# Antibody mutations against an Akkermansia HicA family toxin

Target, a type II toxin-antitoxin system HicA family toxin: MRIRNLIAQLEDAGFVLVRTRGDHRIYEYRDATDHHLIAGVTIAGHDPDNAPPYLIREVRDAIEAAGGTWED

Starting antibody Fv, numbered sequentially along each chain: VH: EVQLVESGGGLVQPGGSLRLSCAASGFPLLFFYIHWVRQSPGKGLEWVARIFPVLGIKRYADSVKGRFTISADTSKNTAYLQMNSLRAEDTAIYYCSREDYEDGGQFAYWGQGTLVTVSS VL: DIQMTQSPILLSASVGDRVTITCRASQDGTYRNAWYQQRTNGSPRLLIYSISESASGVPSRFSGSRSGTDFTLTISSLQPEDEADYYCQQNYDDPGTFGAGTKVEIK

Backbone model:
Amino acid sequence: MRIRNLIAQLEDAGFVLVRTRGDHRIYEYRDATDHHLIAGVTIAGHDPDNAPPYLIREVRDAIEAAGGTWED
Amino acid sequence: EVQLVESGGGLVQPGGSLRLSCAASGFPLLFFYIHWVRQSPGKGLEWVARIFPVLGIKRYADSVKGRFTISADTSKNTAYLQMNSLRAEDTAIYYCSREDYEDGGQFAYWGQGTLVTVSS
Amino acid sequence: DIQMTQSPILLSASVGDRVTITCRASQDGTYRNAWYQQRTNGSPRLLIYSISESASGVPSRFSGSRSGTDFTLTISSLQPEDEADYYCQQNYDDPGTFGAGTKVEIK
């Protein structure tokens, strides 16, 4: 699974890129009404790279915490 | 201000039980991974367990599986580590820590620790 | 499983010296590494995350880098308050593991 696939699933679940620090992209999902943070994840690396196991876990858990559906 | 305060450590005999608490303030526990990490002179820093309270997902180190249970009470903004069947090698300072997603999913926040001594 | 080798175990240096501590992972492909400082009687403090990113409030003399499977913490000009134990952490597997530590002493 590549990093571009993780990003596509984050965006489909309603996550927004809020900051970039070098090759680190910070994605957040916030409540639509009061904007409190519900879930966040930092994507390290570039779109064509293979995602390490820890990042796949973090993205899956973030999407599920936001009420989204994770697809293997 | 983000704060984590551990409590519940003490002296216990082998085979005994203790329950540790991690009281969180300055953030809602529900939406963050909370970890227990222990430190002993012989083994250094060793990850023990984590919980993601919003999903109820838990994971344990092999050395503690079946003996330790991590939990959270979000109404009290507190995480717990129930330790059963304690062994001498469980003697350590136990820290709770919050994983921070913005700092690369590393342990950005630590409590002061609570000492657990397992000895006859 | 990933083996992490931290070196040196003990480092003695003078104020103003450039200090380097290395953590070597046994497997390639790690994208995340962190460095922690622990002063006597203190809790661990995050210094560097994601290989080279400084945590909040960390002085600029601390930097992290990577070459292959070697991850390095550098203190560009050692200060008296930098006397502490230093730990690396690798997150190749989930959960990550810590190095054995390096004690930094001031001469």

All structures and outcomes here are computed predictions, untested by experiment.

## Heavy-chain leucine 55 to methionine and tyrosine 101 to phenylalanine

Leu55 (CDR-H2) rests on the target's helix at Asp61, Glu64 and Ala65. Tyr101 (CDR-H3) lies across target Ile26, Glu28, Leu37, Gly40 and Val41, hydrogen-bonding to Glu28 and, through backbone, Thr42. Does binding go up, down or stay flat?

Prediction: Sharply down. Met55 loses target Asp61; Phe101, lacking a hydroxyl, loses Ile26 and the Glu28 bond. Either mutation could be responsible.

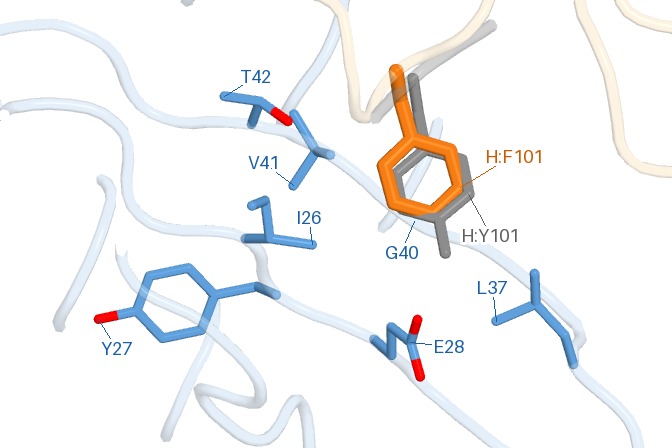
Heavy-chain tyrosine 101 to phenylalanine near target Ile26 and Glu28, with the old side chain gray, the new orange and target residues blue. Throughout, dashed lines are the polar contacts of just the one model drawn; the text counts only contacts that most of the models share.

## Heavy-chain tyrosine 101 to glutamate

Tyr101 covers the target's strands. Does glutamate leave binding unchanged?

Prediction: No, it falls steeply. No reliable pose emerges, probably because an acid replaces the ring's packing with repulsion from target Glu28.

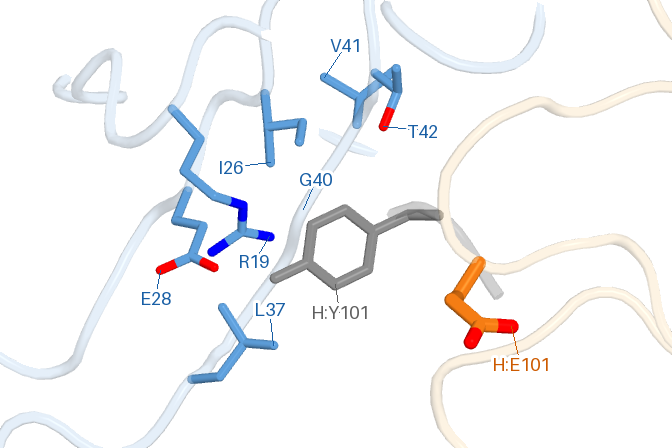
Heavy-chain tyrosine 101 to glutamate near target Glu28 and Leu37.

## Heavy-chain leucine 55 to tyrosine and light-chain serine 50 to alanine

Leu55 meets the target's helix, while Ser50 (CDR-L2) hydrogen-bonds to target His24. Briefly, the effect on binding?

Prediction: Severely impaired. The complex cannot be modelled confidently; added bulk or the missing hydroxyl could be the cause.

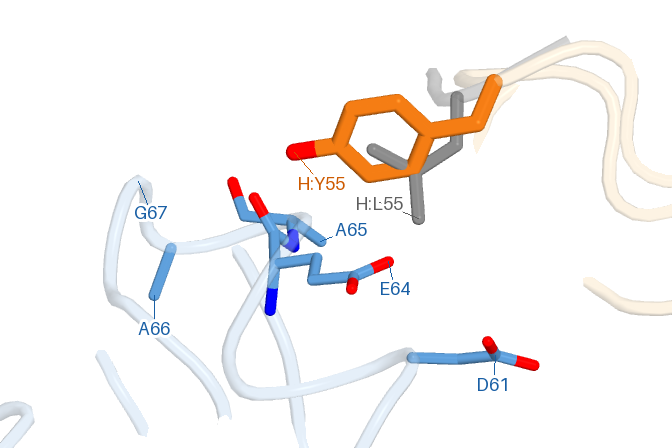
Heavy-chain leucine 55 to tyrosine near target Asp61, Glu64 and Ala65.

## Heavy-chain isoleucine 57 to arginine

Ile57 (CDR-H2) only grazes target Asp61. Would this candidate improve on the parent sequence?

Prediction: Yes, greatly, and it becomes the parent sequence. The arginine forms salt bridges with target Asp61 and Glu64, apparently outweighing repulsion from nearby Arg60.

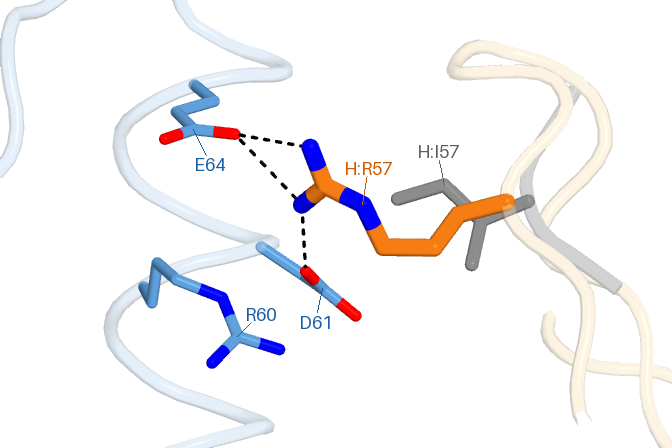
Heavy-chain isoleucine 57 to arginine near target Arg60, Asp61 and Glu64.

## Heavy-chain tyrosine 101 to tryptophan and glycine 104 to aspartate

Tyr101 bonds to target Glu28; Gly104 (CDR-H3) has no lasting contact. Has binding improved over the parent sequence?

Prediction: No, it declines. Asp104 hydrogen-bonds to target His24, but Trp101 reaches Ala39 and loses Ile26, Glu28 and Val41, possibly the greater cost.

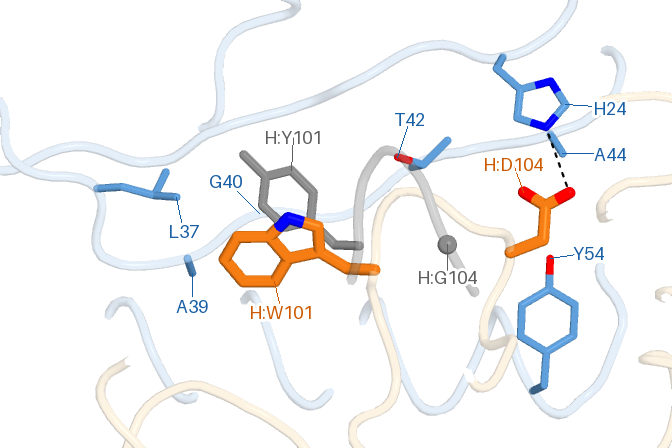
Heavy-chain tyrosine 101 to tryptophan and glycine 104 to aspartate near target His24, Leu37 and Ala39.

## Light-chain asparagine 91 to isoleucine

Asn91 (CDR-L3) brushes target Tyr54. Is binding up, down or flat?

Prediction: Flat, so the parent sequence stays. Isoleucine packs against target Tyr54, but this nonpolar contact seems to add little.

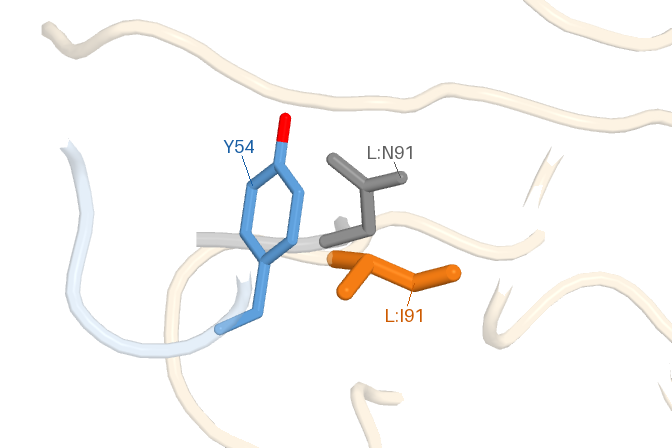
Light-chain asparagine 91 to isoleucine beside target Tyr54.

## Heavy-chain glutamate 102 to proline

Glu102 (CDR-H3) forms salt bridges with target Arg19 and Arg21, touches Ile26 and sits near Glu28. Is binding unchanged?

Prediction: No, it drops. Proline keeps target Ile26 and gains a backbone bond to Thr42, and light-chain Arg32 bonds to target Tyr54. However, the salt bridges vanish and heavy-chain Tyr101 loses target Ile26, Val41 and Thr42, likely explaining the drop.

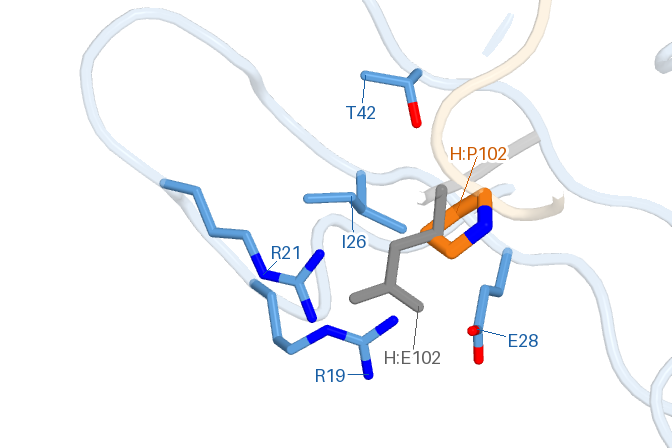
Heavy-chain glutamate 102 to proline near target Arg19, Arg21 and Thr42.

## Heavy-chain tyrosine 101 to tryptophan

Tyr101 contacts target Ile26 and Glu28, among others. In brief, what does tryptophan alone do to binding?

Prediction: Impairs it. Tryptophan keeps target Leu37, Gly40, Val41 and Thr42 and adds Ala39, but loses Ile26 and Glu28. A larger ring apparently cannot replace tyrosine's fit and hydroxyl.

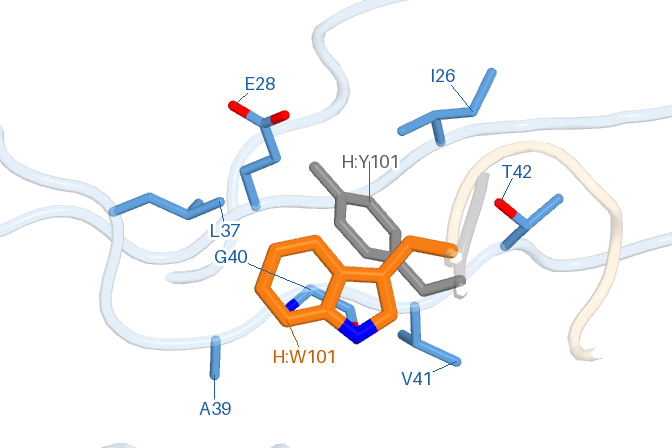
Heavy-chain tyrosine 101 to tryptophan near target Ile26, Glu28 and Ala39.

## Heavy-chain arginine 50 to lysine and leucine 55 to tyrosine

Arg50 (CDR-H2) lies against target Arg57 despite their like charges; Leu55 touches target Asp61 and Glu64. Is this candidate an improvement?

Prediction: No, a large step backward. Its pose is uncertain. Both candidates with Tyr55 fare this way, suggesting crowding, though neither isolates that mutation.

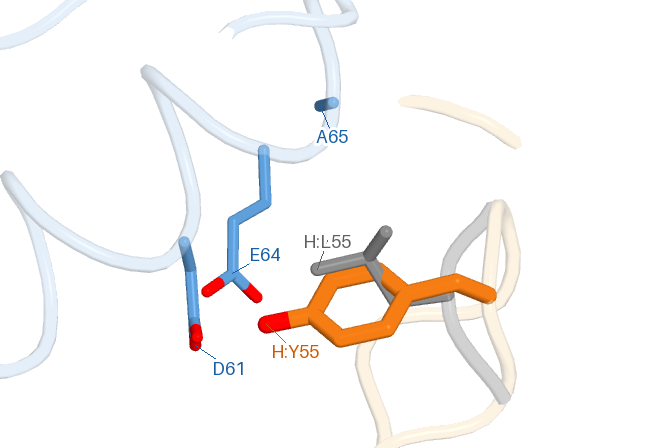
Heavy-chain leucine 55 to tyrosine, overlaid on the parent sequence's pose, near target Asp61, Glu64 and Ala65.

## Heavy-chain phenylalanine 52 to arginine

Phe52 (CDR-H2) packs against target Asp61 and Ala65. Does arginine bind better?

Prediction: No, binding declines. Arginine merely skims target Ala39, Asp61, Ala62 and Ala65, seemingly giving up the ring's packing without earning a salt bridge.

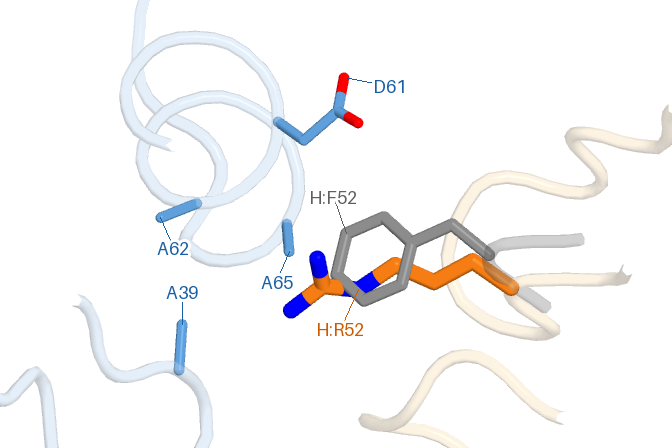
Heavy-chain phenylalanine 52 to arginine near target Asp61 and Ala65.

## Heavy-chain phenylalanine 31 to tyrosine and light-chain arginine 32 to histidine

Phe31 (CDR-H1) rests on target Ile38; Arg32 (CDR-L1) has no stable contact in the parent sequence. Up, down or flat for binding?

Prediction: Up, and both mutations join the parent sequence. Tyr31 keeps target Ile38 and adds packing and a hydrogen bond with His36. Light-chain His32 grazes target Ala44 and Tyr54. The hydroxyl is a plausible contributor, but neither mutation is tested alone.

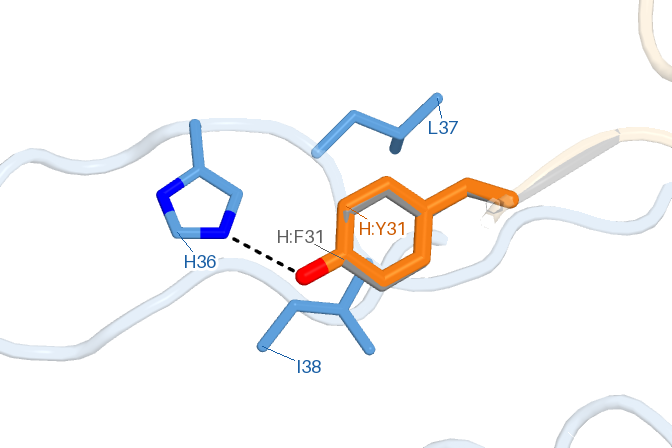
Heavy-chain phenylalanine 31 to tyrosine near target His36 and Ile38.

## Heavy-chain arginine 57 to aspartate and glutamine 106 to methionine

Heavy-chain Arg57 pairs with target Asp61 and Glu64; Gln106 (CDR-H3) brushes target Tyr54 and Arg57. Does binding stay the same?

Prediction: No, it plunges. No dependable pose appears. Aspartate probably repels the acids that arginine attracts, though methionine may contribute.

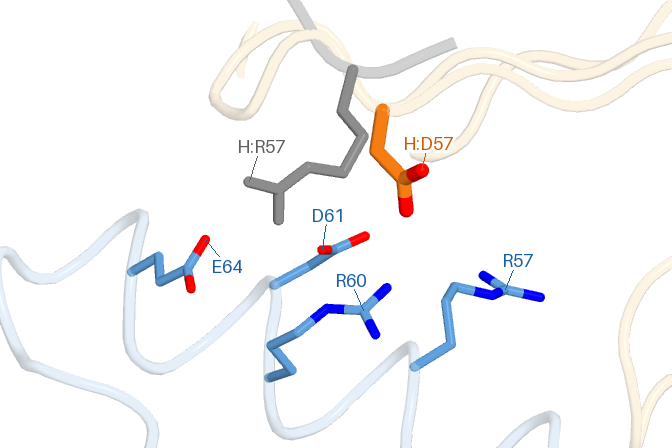
Heavy-chain arginine 57 to aspartate, overlaid on the parent sequence's pose, near target Asp61 and Glu64.

## Heavy-chain glutamate 102 to arginine

Glu102 pairs with target Arg19 and Arg21, close to Glu28. Briefly, charge reversal and binding?

Prediction: Impaired. Arginine forms a salt bridge with target Glu28 but approaches Arg30 and abandons Arg19 and Arg21. As with proline, losing those partners appears costly.

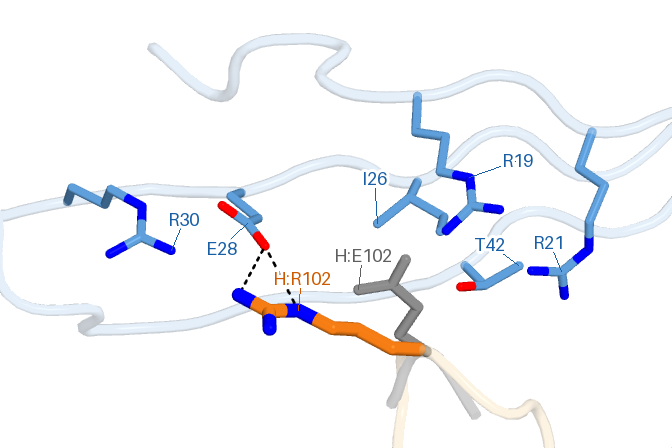
Heavy-chain glutamate 102 to arginine near target Arg19, Arg21, Glu28 and Arg30.

## Heavy-chain arginine 50 to methionine and tyrosine 101 to threonine

Arg50 touches target Arg57, and Tyr101 spans the target's strands. Would this candidate beat the parent sequence?

Prediction: No, it is far worse. Met50 still touches target Arg57, but Thr101 retains only Gly40 and the Thr42 backbone bond. Contacts shift elsewhere too, with light-chain Tyr92 losing its backbone bond to target Tyr54. The missing ring is the likeliest cause, though not isolated.

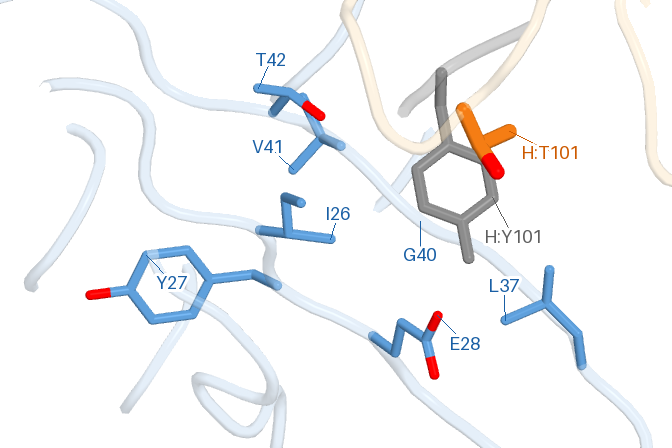
Heavy-chain tyrosine 101 to threonine near target Gly40 and Thr42.

## Heavy-chain tyrosine 31 to valine and tyrosine 101 to tryptophan

Tyr31 engages target His36 and Ile38; Tyr101 reaches target Ile26 and Glu28. Is binding any better?

Prediction: No, it weakens. Val31 scarcely reaches target Ile38, and Trp101 again misses Ile26 and Glu28. Tryptophan alone is already unfavorable, so valine's share is unclear.

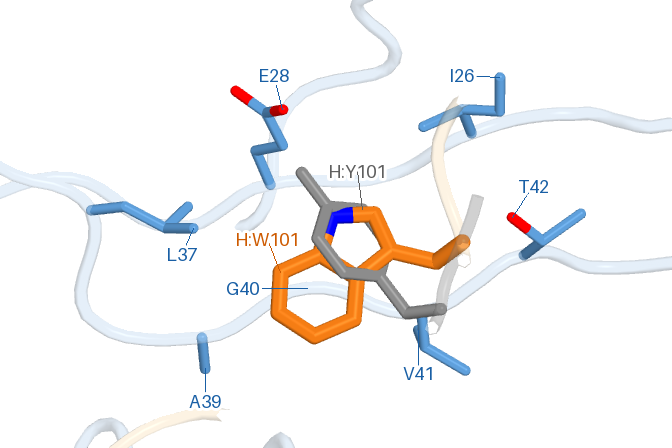
Heavy-chain tyrosine 101 to tryptophan near target Ile26, Glu28 and Leu37.

## Heavy-chain phenylalanine 52 to histidine and arginine 57 to isoleucine

Phe52 packs on target Asp61 and Ala65, while heavy-chain Arg57 pairs with target Asp61 and Glu64. Does binding rise, fall or hold?

Prediction: It falls sharply. Both replacements make only glancing contact, and heavy-chain Tyr31 loses target His36. Undoing the beneficial arginine mutation probably explains much of this.

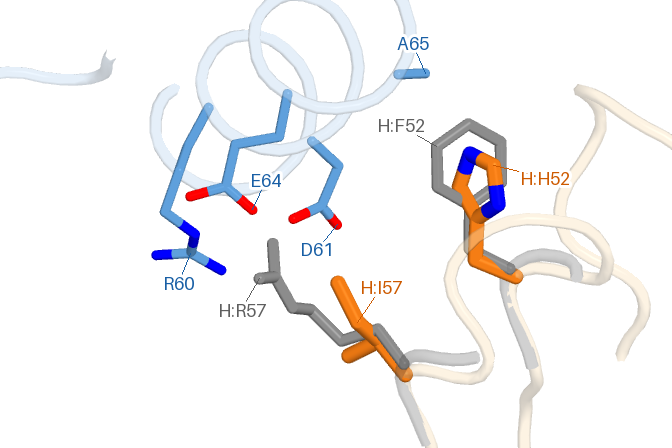
Heavy-chain phenylalanine 52 to histidine and arginine 57 to isoleucine near target Asp61, Glu64 and Ala65.

## Heavy-chain leucine 55 to isoleucine

Leu55 touches target Asp61 and Glu64. Does its isomer leave binding unchanged?

Prediction: Yes, essentially, so leucine stays. Isoleucine keeps both contacts and adds target Ala65; its similar size and greasiness probably make it interchangeable.

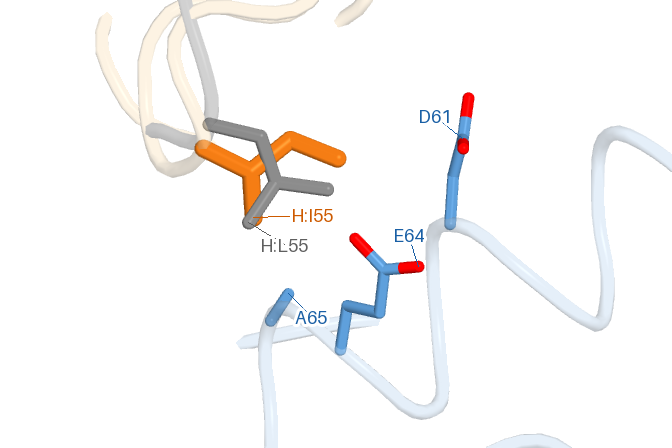
Heavy-chain leucine 55 to isoleucine near target Asp61, Glu64 and Ala65.

## The best design and what the target wants

The best design carries heavy-chain isoleucine 57 to arginine, heavy-chain phenylalanine 31 to tyrosine and light-chain arginine 32 to histidine. It is predicted to bind far better than the start, with a confidently modelled interface.

Final sequence: VH: EVQLVESGGGLVQPGGSLRLSCAASGFPLLYFYIHWVRQSPGKGLEWVARIFPVLGRKRYADSVKGRFTISADTSKNTAYLQMNSLRAEDTAIYYCSREDYEDGGQFAYWGQGTLVTVSS VL: DIQMTQSPILLSASVGDRVTITCRASQDGTYHNAWYQQRTNGSPRLLIYSISESASGVPSRFSGSRSGTDFTLTISSLQPEDEADYYCQQNYDDPGTFGAGTKVEIK

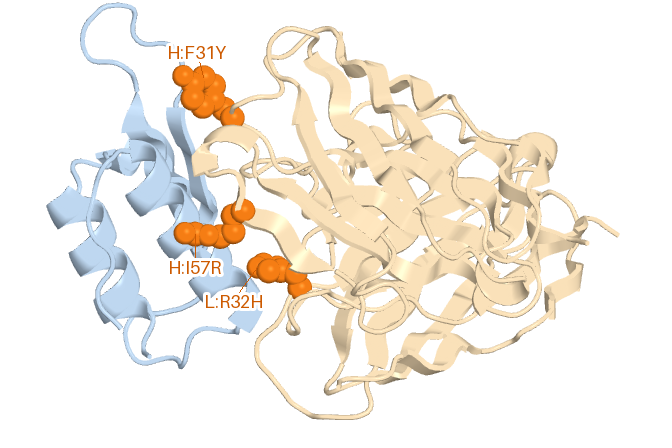
The final complex, with the target pale blue, the antibody pale orange and side chains that differ from the start as orange spheres.

Along the target's helix, the predictions favor arginine at heavy-chain 57 to pair with Asp61 and Glu64, flanked by phenylalanine at heavy-chain 52 and leucine or isoleucine at 55. On the target's strands, they favor tyrosine at heavy-chain 101, combining broad packing with a bond to Glu28, and glutamate at heavy-chain 102 facing Arg19 and Arg21. Tyrosine at heavy-chain 31 appears to suit target His36 and Ile38, though its gain comes together with light-chain His32. Heavy-chain Tyr33 and light-chain Tyr92 and Asp94 also contact the helix, but are untested.

The predictions argue against replacing heavy-chain Tyr101, even with another aromatic, removing the acid at heavy-chain 102, or putting arginine at heavy-chain 52. Paired mutations also caution against an acid at heavy-chain 57 and a bulky ring at 55.